# Side-chain swaps in a nanobody against a barstar domain protein

The target was a barstar (barnase inhibitor) domain-containing protein from unclassified Butyrivibrio.

Target sequence: MTVISTIQRTTTRALNYCMSHEDQTMGQVFYIDLTGISSKEELQALLTKELPLPDYYGSNLDALYDVLTEQGEGWNLIFYNVTKITVDMENYLTKLQKMCKNAANECDNLQIRFFP

Starting nanobody, numbered sequentially along the chain: EVQLLESGGGLVQPGGSLRLSCAASGRTDDILSMAWFRQAPGKERELVSEIFGRGGTRYADSVKGRFTISRDNSKNTLYLQMNSLKPEDTAVYYCNANADEDGEDVDYWGQGTLVTVSS

Backbone model:
Amino acid sequence: MTVISTIQRTTTRALNYCMSHEDQTMGQVFYIDLTGISSKEELQALLTKELPLPDYYGSNLDALYDVLTEQGEGWNLIFYNVTKITVDMENYLTKLQKMCKNAANECDNLQIRFFP
Amino acid sequence: EVQLLESGGGLVQPGGSLRLSCAASGRTDDILSMAWFRQAPGKERELVSEIFGRGGTRYADSVKGRFTISRDNSKNTLYLQMNSLKPEDTAVYYCNANADEDGEDVDYWGQGTLVTVSS
């Protein structure tokens, strides 16, 4: 069961990507509006609202990295209004961007972009 | 780890100016933000100003319009230009760097430089 499930999951994932899904939503696009975000808690609540995060999601950047690298193949995350965060979030945003770059480097079919 | 070395403190008359410098060395690529804090005798250490890696700045209300924080990334040096100094600005000024070390926010501190504003 476990070996078959692993092979099926890997094969299904690669096959879906390589065969290109028929519609334009082959990669799912998620829009994340950062306007007015002023705390880690607000950002994590926004992520939980906008992304299909698992029930066990730990609401921190390490947990987000795990979800992105384990379940995020085909996802396109668009963070926008980056300049509209409060100053208290500058360091957390820098850490978020660094983590997202690392996650996208680990997954060929994961796109994450940040816009002003 | 990050090492911070302040300089530029001294004795100045009210209304005078000073420029503080803080040279950062070590693992400076991990620095998220740098700041100046100050501690007057008998008081808690307080934030004076902070500059973030993305270029944003903030200031304590008591220094807005008089102090200017800046950073020279090519030299890993933080500056604080202090104008229109008042006796209440008398304090030991500390350089601070907040760094991301393996997912943890770590604060590094300099030894401090004394600023005395007195007639």

All structures and outcomes described here were predicted by computation, and none was measured experimentally.

## The binding loops along the target helix

The first candidate combined p.Ser33Trp in CDR1 with p.Gly103Leu in CDR3 and greatly underperformed the starting design in silico. Binder Ser33 had hydrogen-bonded to target Asn91, while binder Gly103 had only grazed target Lys95. The variant could not be placed reliably, so crowding by either larger side chain remained a conjecture.

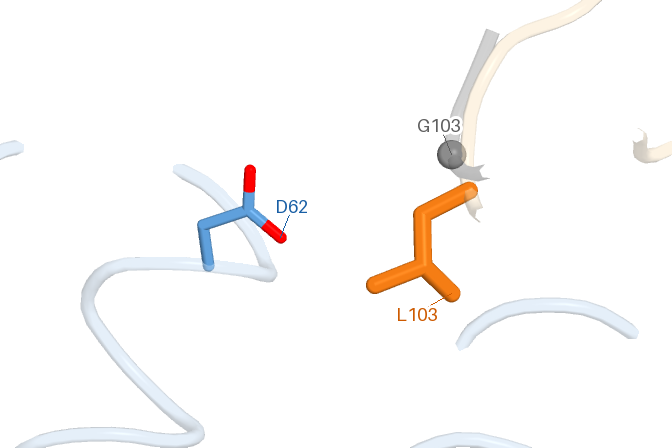
The p.Gly103Leu swap is overlaid on the earlier pose near target Asp62, with the old residue gray, the new one orange and target residues blue. Only one of the repeated predictions is pictured each time, with dashes for its possible hydrogen bonds; some don't hold up in repeat predictions, and the text doesn't count them.

With p.Arg54Val in CDR2, predicted affinity was far lower. The arginine had formed a salt bridge with target Glu90 and rested against target Leu93, and no dependable binding mode emerged without it. Short, uncharged valine probably replaced neither its reach nor its charge.

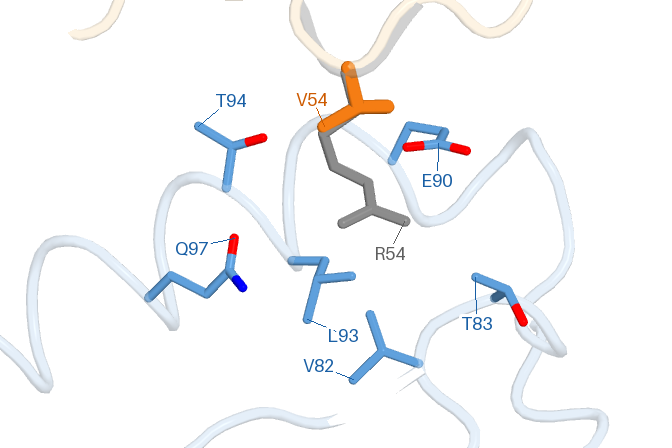
The p.Arg54Val swap is overlaid on the earlier pose among target Val82, Glu90, Leu93 and Gln97.

The CDR3 swap p.Asp100Pro weakened the modelled interaction. Aspartate had lain against target Lys95, whereas the proline variant's placement was uncertain. Proline removed a negative charge beside that lysine and may also have constrained the loop unfavorably.

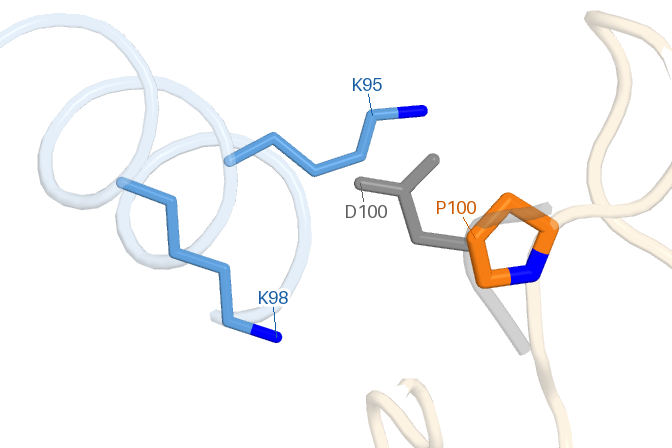
The p.Asp100Pro swap is shown with target Lys95 and Lys98.

A candidate carrying p.Phe52Ser and p.Arg54Ser in CDR2 was predicted to bind much more weakly. Binder Phe52 had covered target Val87, Glu90 and Asn91, next to the arginine's salt bridge. Serines would offer little surface to bury there, which may explain why no convincing complex formed, although their separate effects were unresolved.

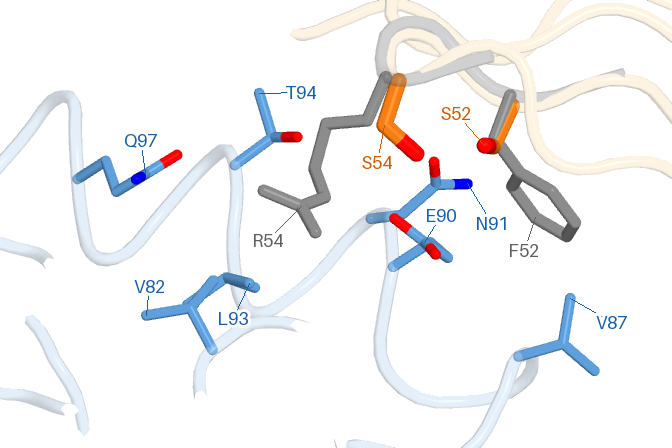
The p.Phe52Ser and p.Arg54Ser swaps are overlaid on the earlier pose beside target Val87, Glu90, Asn91 and Leu93.

Pairing p.Ser33Arg in CDR1 with p.Asp105Ser in CDR3 lowered predicted affinity sharply. The original residues had supplied a hydrogen bond to target Asn91 and a salt bridge to target Lys95, respectively. New contacts could not be assigned, but a more positive binder surface plausibly suited this lysine-bearing region poorly.

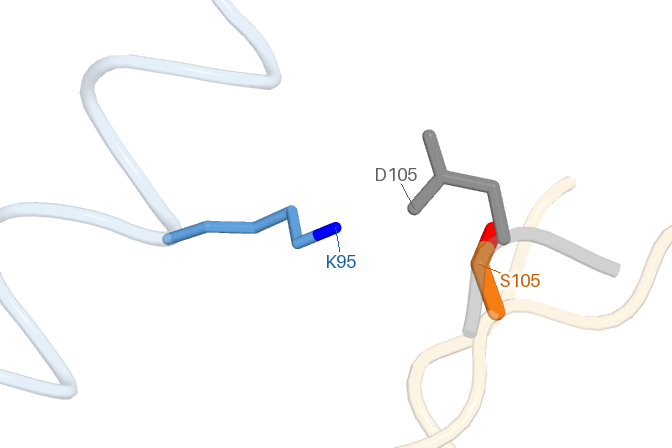
The p.Asp105Ser swap is overlaid on the earlier pose next to target Lys95.

The candidate with p.Arg54Phe in CDR2 and p.Asn98Ser in CDR3 outperformed the starting design in silico and became the running best. Binder Phe54 gave up the salt bridge but nestled against target Val82, Glu90, Leu93, Thr94 and Gln97. Both it and binder Gly56 made backbone hydrogen bonds with target Glu90.

Binder Ser98 had no persistent contact where asparagine had brushed target Asn91, and binder Ser33 lost its hydrogen bond to that residue. Burying an aromatic ring on a partly hydrophobic patch seemed the likelier source of the gain, though neither swap was tested alone.

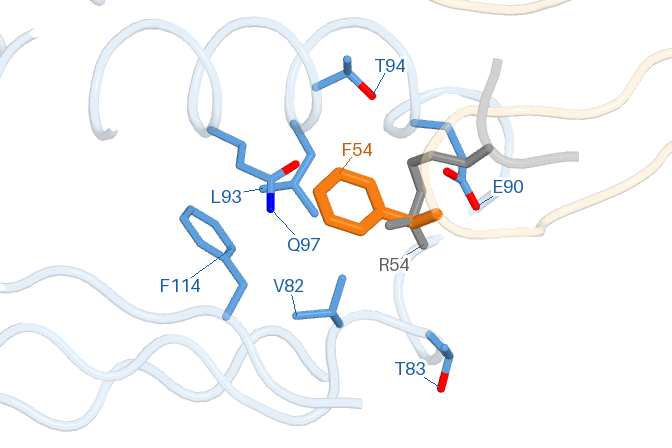
The p.Arg54Phe swap is shown among target Val82, Glu90, Leu93, Thr94 and Gln97.

## Around target Asn91 and Lys95

On this new background, p.Leu32Trp in CDR1 with p.Arg58Asn in CDR2 made the modelled interaction much weaker. Binder Leu32 had fitted against target Asn91, Thr94 and Lys95, and binder Arg58 had formed a salt bridge with target Asp88. The variant found no reliable orientation, perhaps through excess bulk against the helix, loss of the charge pair, or both.

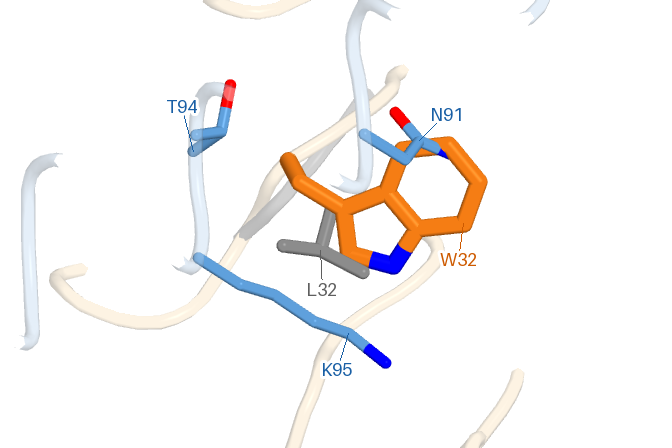
The p.Leu32Trp swap is overlaid on the earlier pose against target Asn91, Thr94 and Lys95.

Predicted affinity was higher with p.Gly53Pro in CDR2 and p.Gly103Ala in CDR3, and both were carried forward. Binder Gly53 had only skimmed target Glu90 and Thr94, whereas proline sat against Glu90 and Asn91. Binder Ala103 had no lasting contact in place of glycine's marginal one with target Lys95.

Elsewhere, binder Ser33 regained its hydrogen bond to target Asn91 and added a backbone one, while binder Phe54 exchanged target Thr94 for Ile85. Proline may have stiffened CDR2 in a favorable shape, but a contribution from alanine could not be excluded.

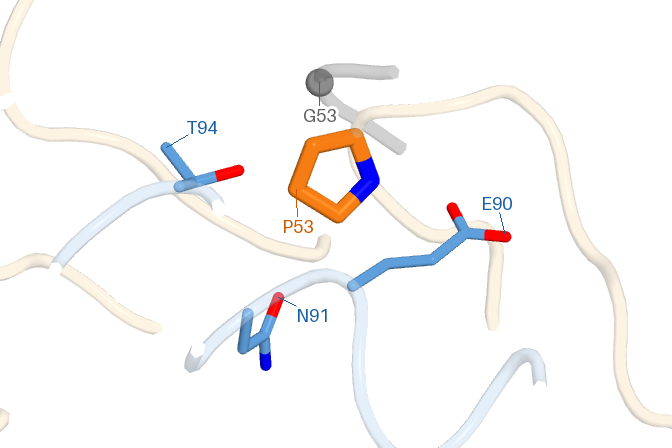
The p.Gly53Pro swap is shown with target Glu90, Asn91 and Thr94.

The next candidate joined the reversion p.Pro53Gly to p.Asp100Phe and underperformed the running best in silico by a wide margin. Glycine again scarcely reached the target. Binder Phe100 kept aspartate's contact with target Lys95 but lacked the salt bridge it had by then formed with target Lys98.

Backbone hydrogen bonds from binder Ser33 to target Asn91 and from binder Gly55 to target Glu90 disappeared, although one appeared between binder Asp29 and target Lys98. Binder Phe54 moved back from target Ile85 to Thr94. These reversals were consistent with an organizing role for proline, without isolating it.

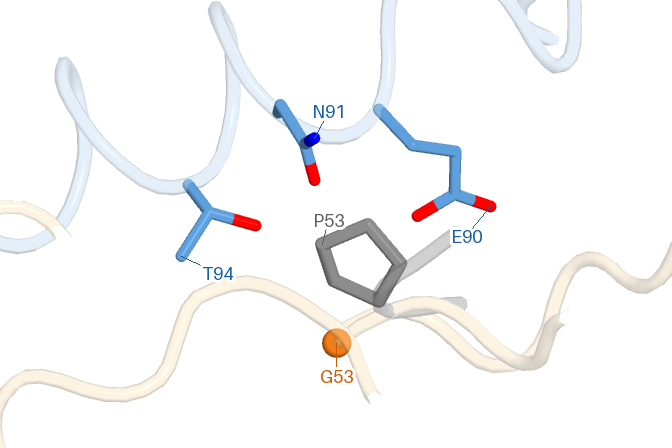
The p.Pro53Gly swap is shown with target Glu90, Asn91 and Thr94.

## CDR2 beside target Val87 and Asp88

Introducing p.Gly56Glu lowered predicted affinity. The glutamate lay against target Val87 and Glu90, but the backbone hydrogen bonds from binder positions 55 and 56 to Glu90 were lost. Repulsion between the acidic side chains, or a turn that needed glycine's flexibility, could have been responsible.

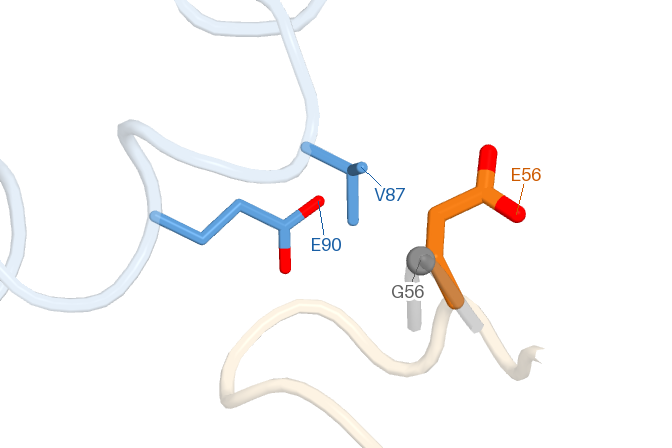
The p.Gly56Glu swap is shown beside target Val87 and Glu90.

The p.Thr57Asp candidate was predicted to bind far more weakly. Threonine had made only glancing contact with target Val87, and the variant had no trustworthy placement, so contacts did not explain the size of the loss. Added negative charge near an acidic stretch of the target was one possibility.

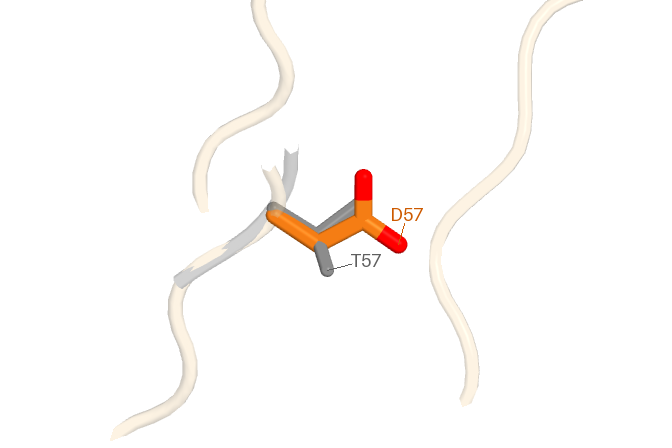
The p.Thr57Asp swap is overlaid on the earlier pose, with no target residue close enough to draw.

Together, p.Phe52Ile and p.Arg58Val greatly weakened the modelled interaction. The phenylalanine had rested on target Val87 and Glu90, and the arginine had paired with target Asp88. No well-defined complex remained, suggesting that smaller, branched hydrophobic residues could not stand in for the ring, the charge, or both.

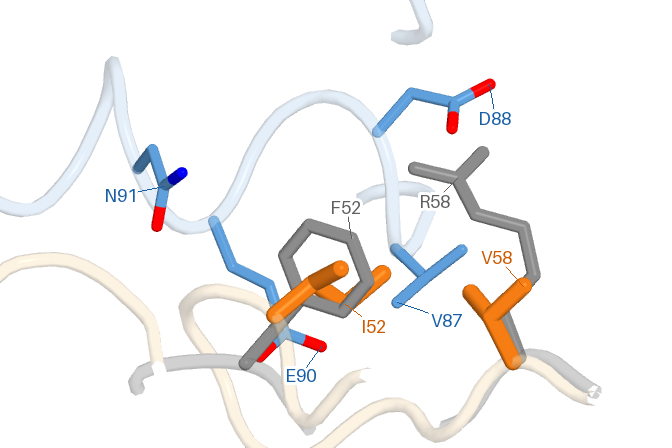
The p.Phe52Ile and p.Arg58Val swaps are overlaid on the earlier pose near target Val87, Asp88, Glu90 and Asn91.

## The patch at target Leu93 and the edge of CDR1

Predicted affinity fell steeply with p.Phe54Asn. Asparagine hydrogen-bonded to target Glu90 but did not reproduce the ring's packing against target Val82, Ile85 and Leu93. Binder Pro53 also lost its hold on target Glu90 and Asn91, and binder Asp30 its salt bridge with target Lys98. This single swap suggested that filling the hydrophobic patch helped seat the surrounding loops.

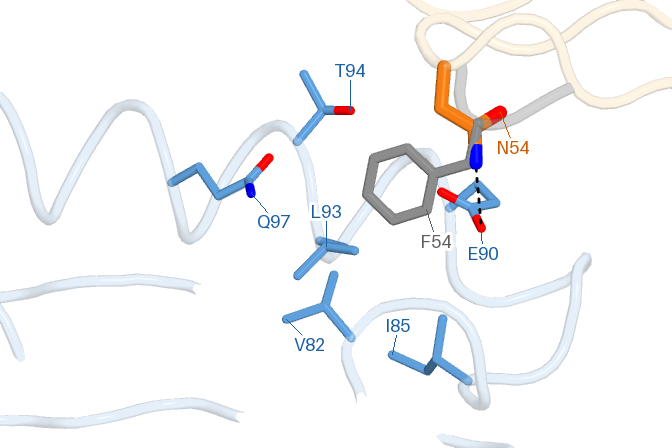
The p.Phe54Asn swap is shown among target Val82, Ile85, Glu90 and Leu93.

In CDR1, p.Asp29Glu left predicted affinity essentially unchanged and was not retained. Neither residue engaged the target consistently, so lengthening the side chain while keeping its charge presumably mattered little.

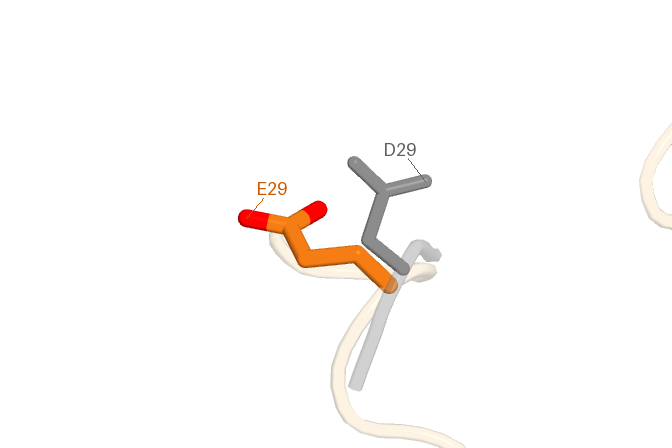
The p.Asp29Glu swap is shown with no target residue close enough to draw.

A candidate combining p.Phe54Gln with the CDR3 reversion p.Ser98Asn underperformed in silico. Glutamine kept the backbone hydrogen bond to target Glu90 and the packing against Glu90 and Leu93. It added hydrogen bonds to target Thr94 and Gln97 but lost Val82 and Ile85, while binder Asn98 merely brushed target Asn91. Polar bonds apparently did not repay the lost hydrophobic contact, although the reversion may also have contributed.

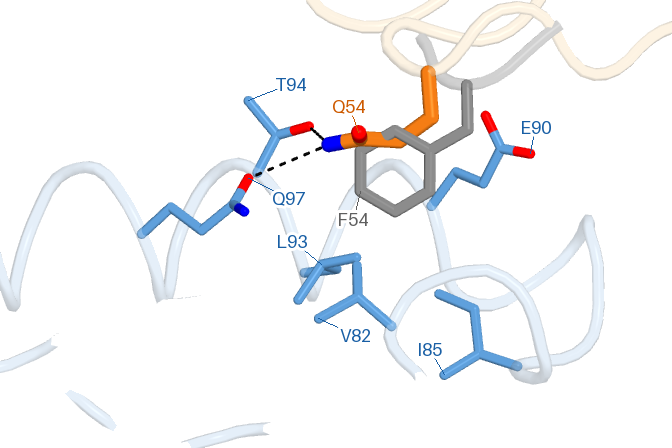
The p.Phe54Gln swap is shown among target Val82, Ile85, Glu90, Leu93, Thr94 and Gln97.

## The CDR3 and CDR2 flanks of the interface

With p.Asp100Trp alone, the nanobody was predicted to bind more tightly, and this candidate became the running best. Aspartate had touched target Lys95 and formed a salt bridge with target Lys98; tryptophan lay against both and reached target Leu61. Binder Asp29 gained a backbone hydrogen bond to target Lys98 as binder Asp30 lost its salt bridge there.

The broad indole probably buried the lysines' hydrocarbon stems along with the leucine. Phenylalanine at this position had not reached that leucine, though it had been tested only alongside the loss of binder Pro53.

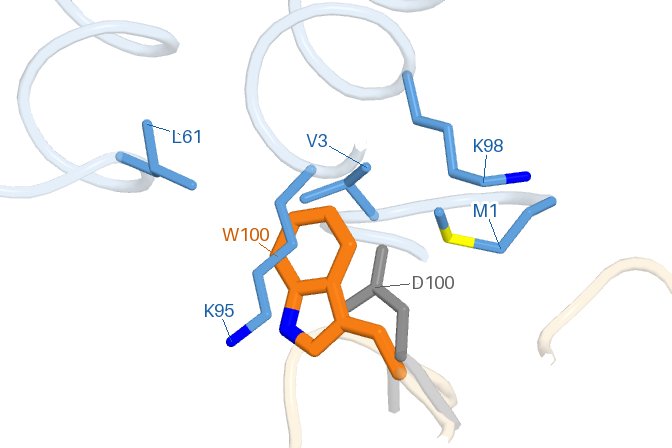
The p.Asp100Trp swap is shown near target Leu61, Lys95 and Lys98, with the old binder overlaid on the new pose.

The CDR2 pair p.Phe52Asn and p.Gly56Lys gave a much weaker modelled interaction. Phenylalanine had covered target Val87, Glu90 and Asn91, while glycine had lightly touched Val87 and Glu90. The variant could not be positioned with confidence, and either the missing ring or a long side chain in the turn may have been the cause.

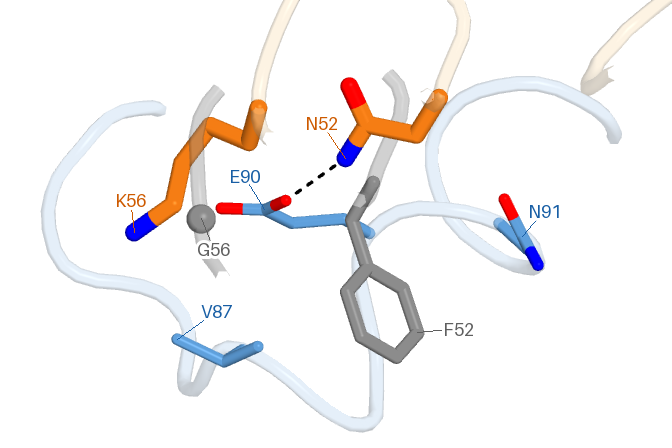
The p.Phe52Asn and p.Gly56Lys swaps are shown with target Val87, Glu90 and Asn91.

## The whole interface

The overall best design carried p.Gly53Pro, p.Arg54Phe, p.Asn98Ser, p.Asp100Trp and p.Gly103Ala. Its interface was confidently modelled, and its predicted affinity was far higher than that of the starting nanobody.

Final sequence: EVQLLESGGGLVQPGGSLRLSCAASGRTDDILSMAWFRQAPGKERELVSEIFPFGGTRYADSVKGRFTISRDNSKNTLYLQMNSLKPEDTAVYYCNASAWEDAEDVDYWGQGTLVTVSS

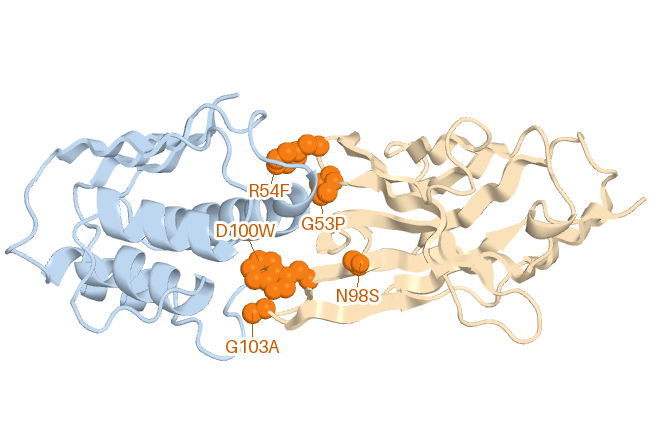
The final complex is shown with the target pale blue, the binder pale orange and side chains that differ from the start as orange spheres.

The predictions favored large aromatic side chains at binder positions 54 and 100: phenylalanine on target Val82, Ile85 and Leu93, and tryptophan against target Leu61, Lys95 and Lys98. Each displaced a salt bridge, suggesting that these sites rewarded buried surface over charge pairing.

On evidence from paired swaps only, they also favored aromatic Phe52 and rigid Pro53 in the binder over target Glu90 and Asn91, with aliphatic Leu32 and small, hydrogen-bonding Ser33 in CDR1. The same caveat applied to acidic binder Asp105 opposite target Lys95, and to basic binder Arg58, whose earlier salt bridge with target Asp88 was not among the final contacts.

In the binder, the predictions disfavored small or neutral polar residues at position 54, acidic residues at 56 and 57, and proline at 100. Candidates that enlarged positions 32 or 33, or removed the ring at 52, also consistently underperformed in silico.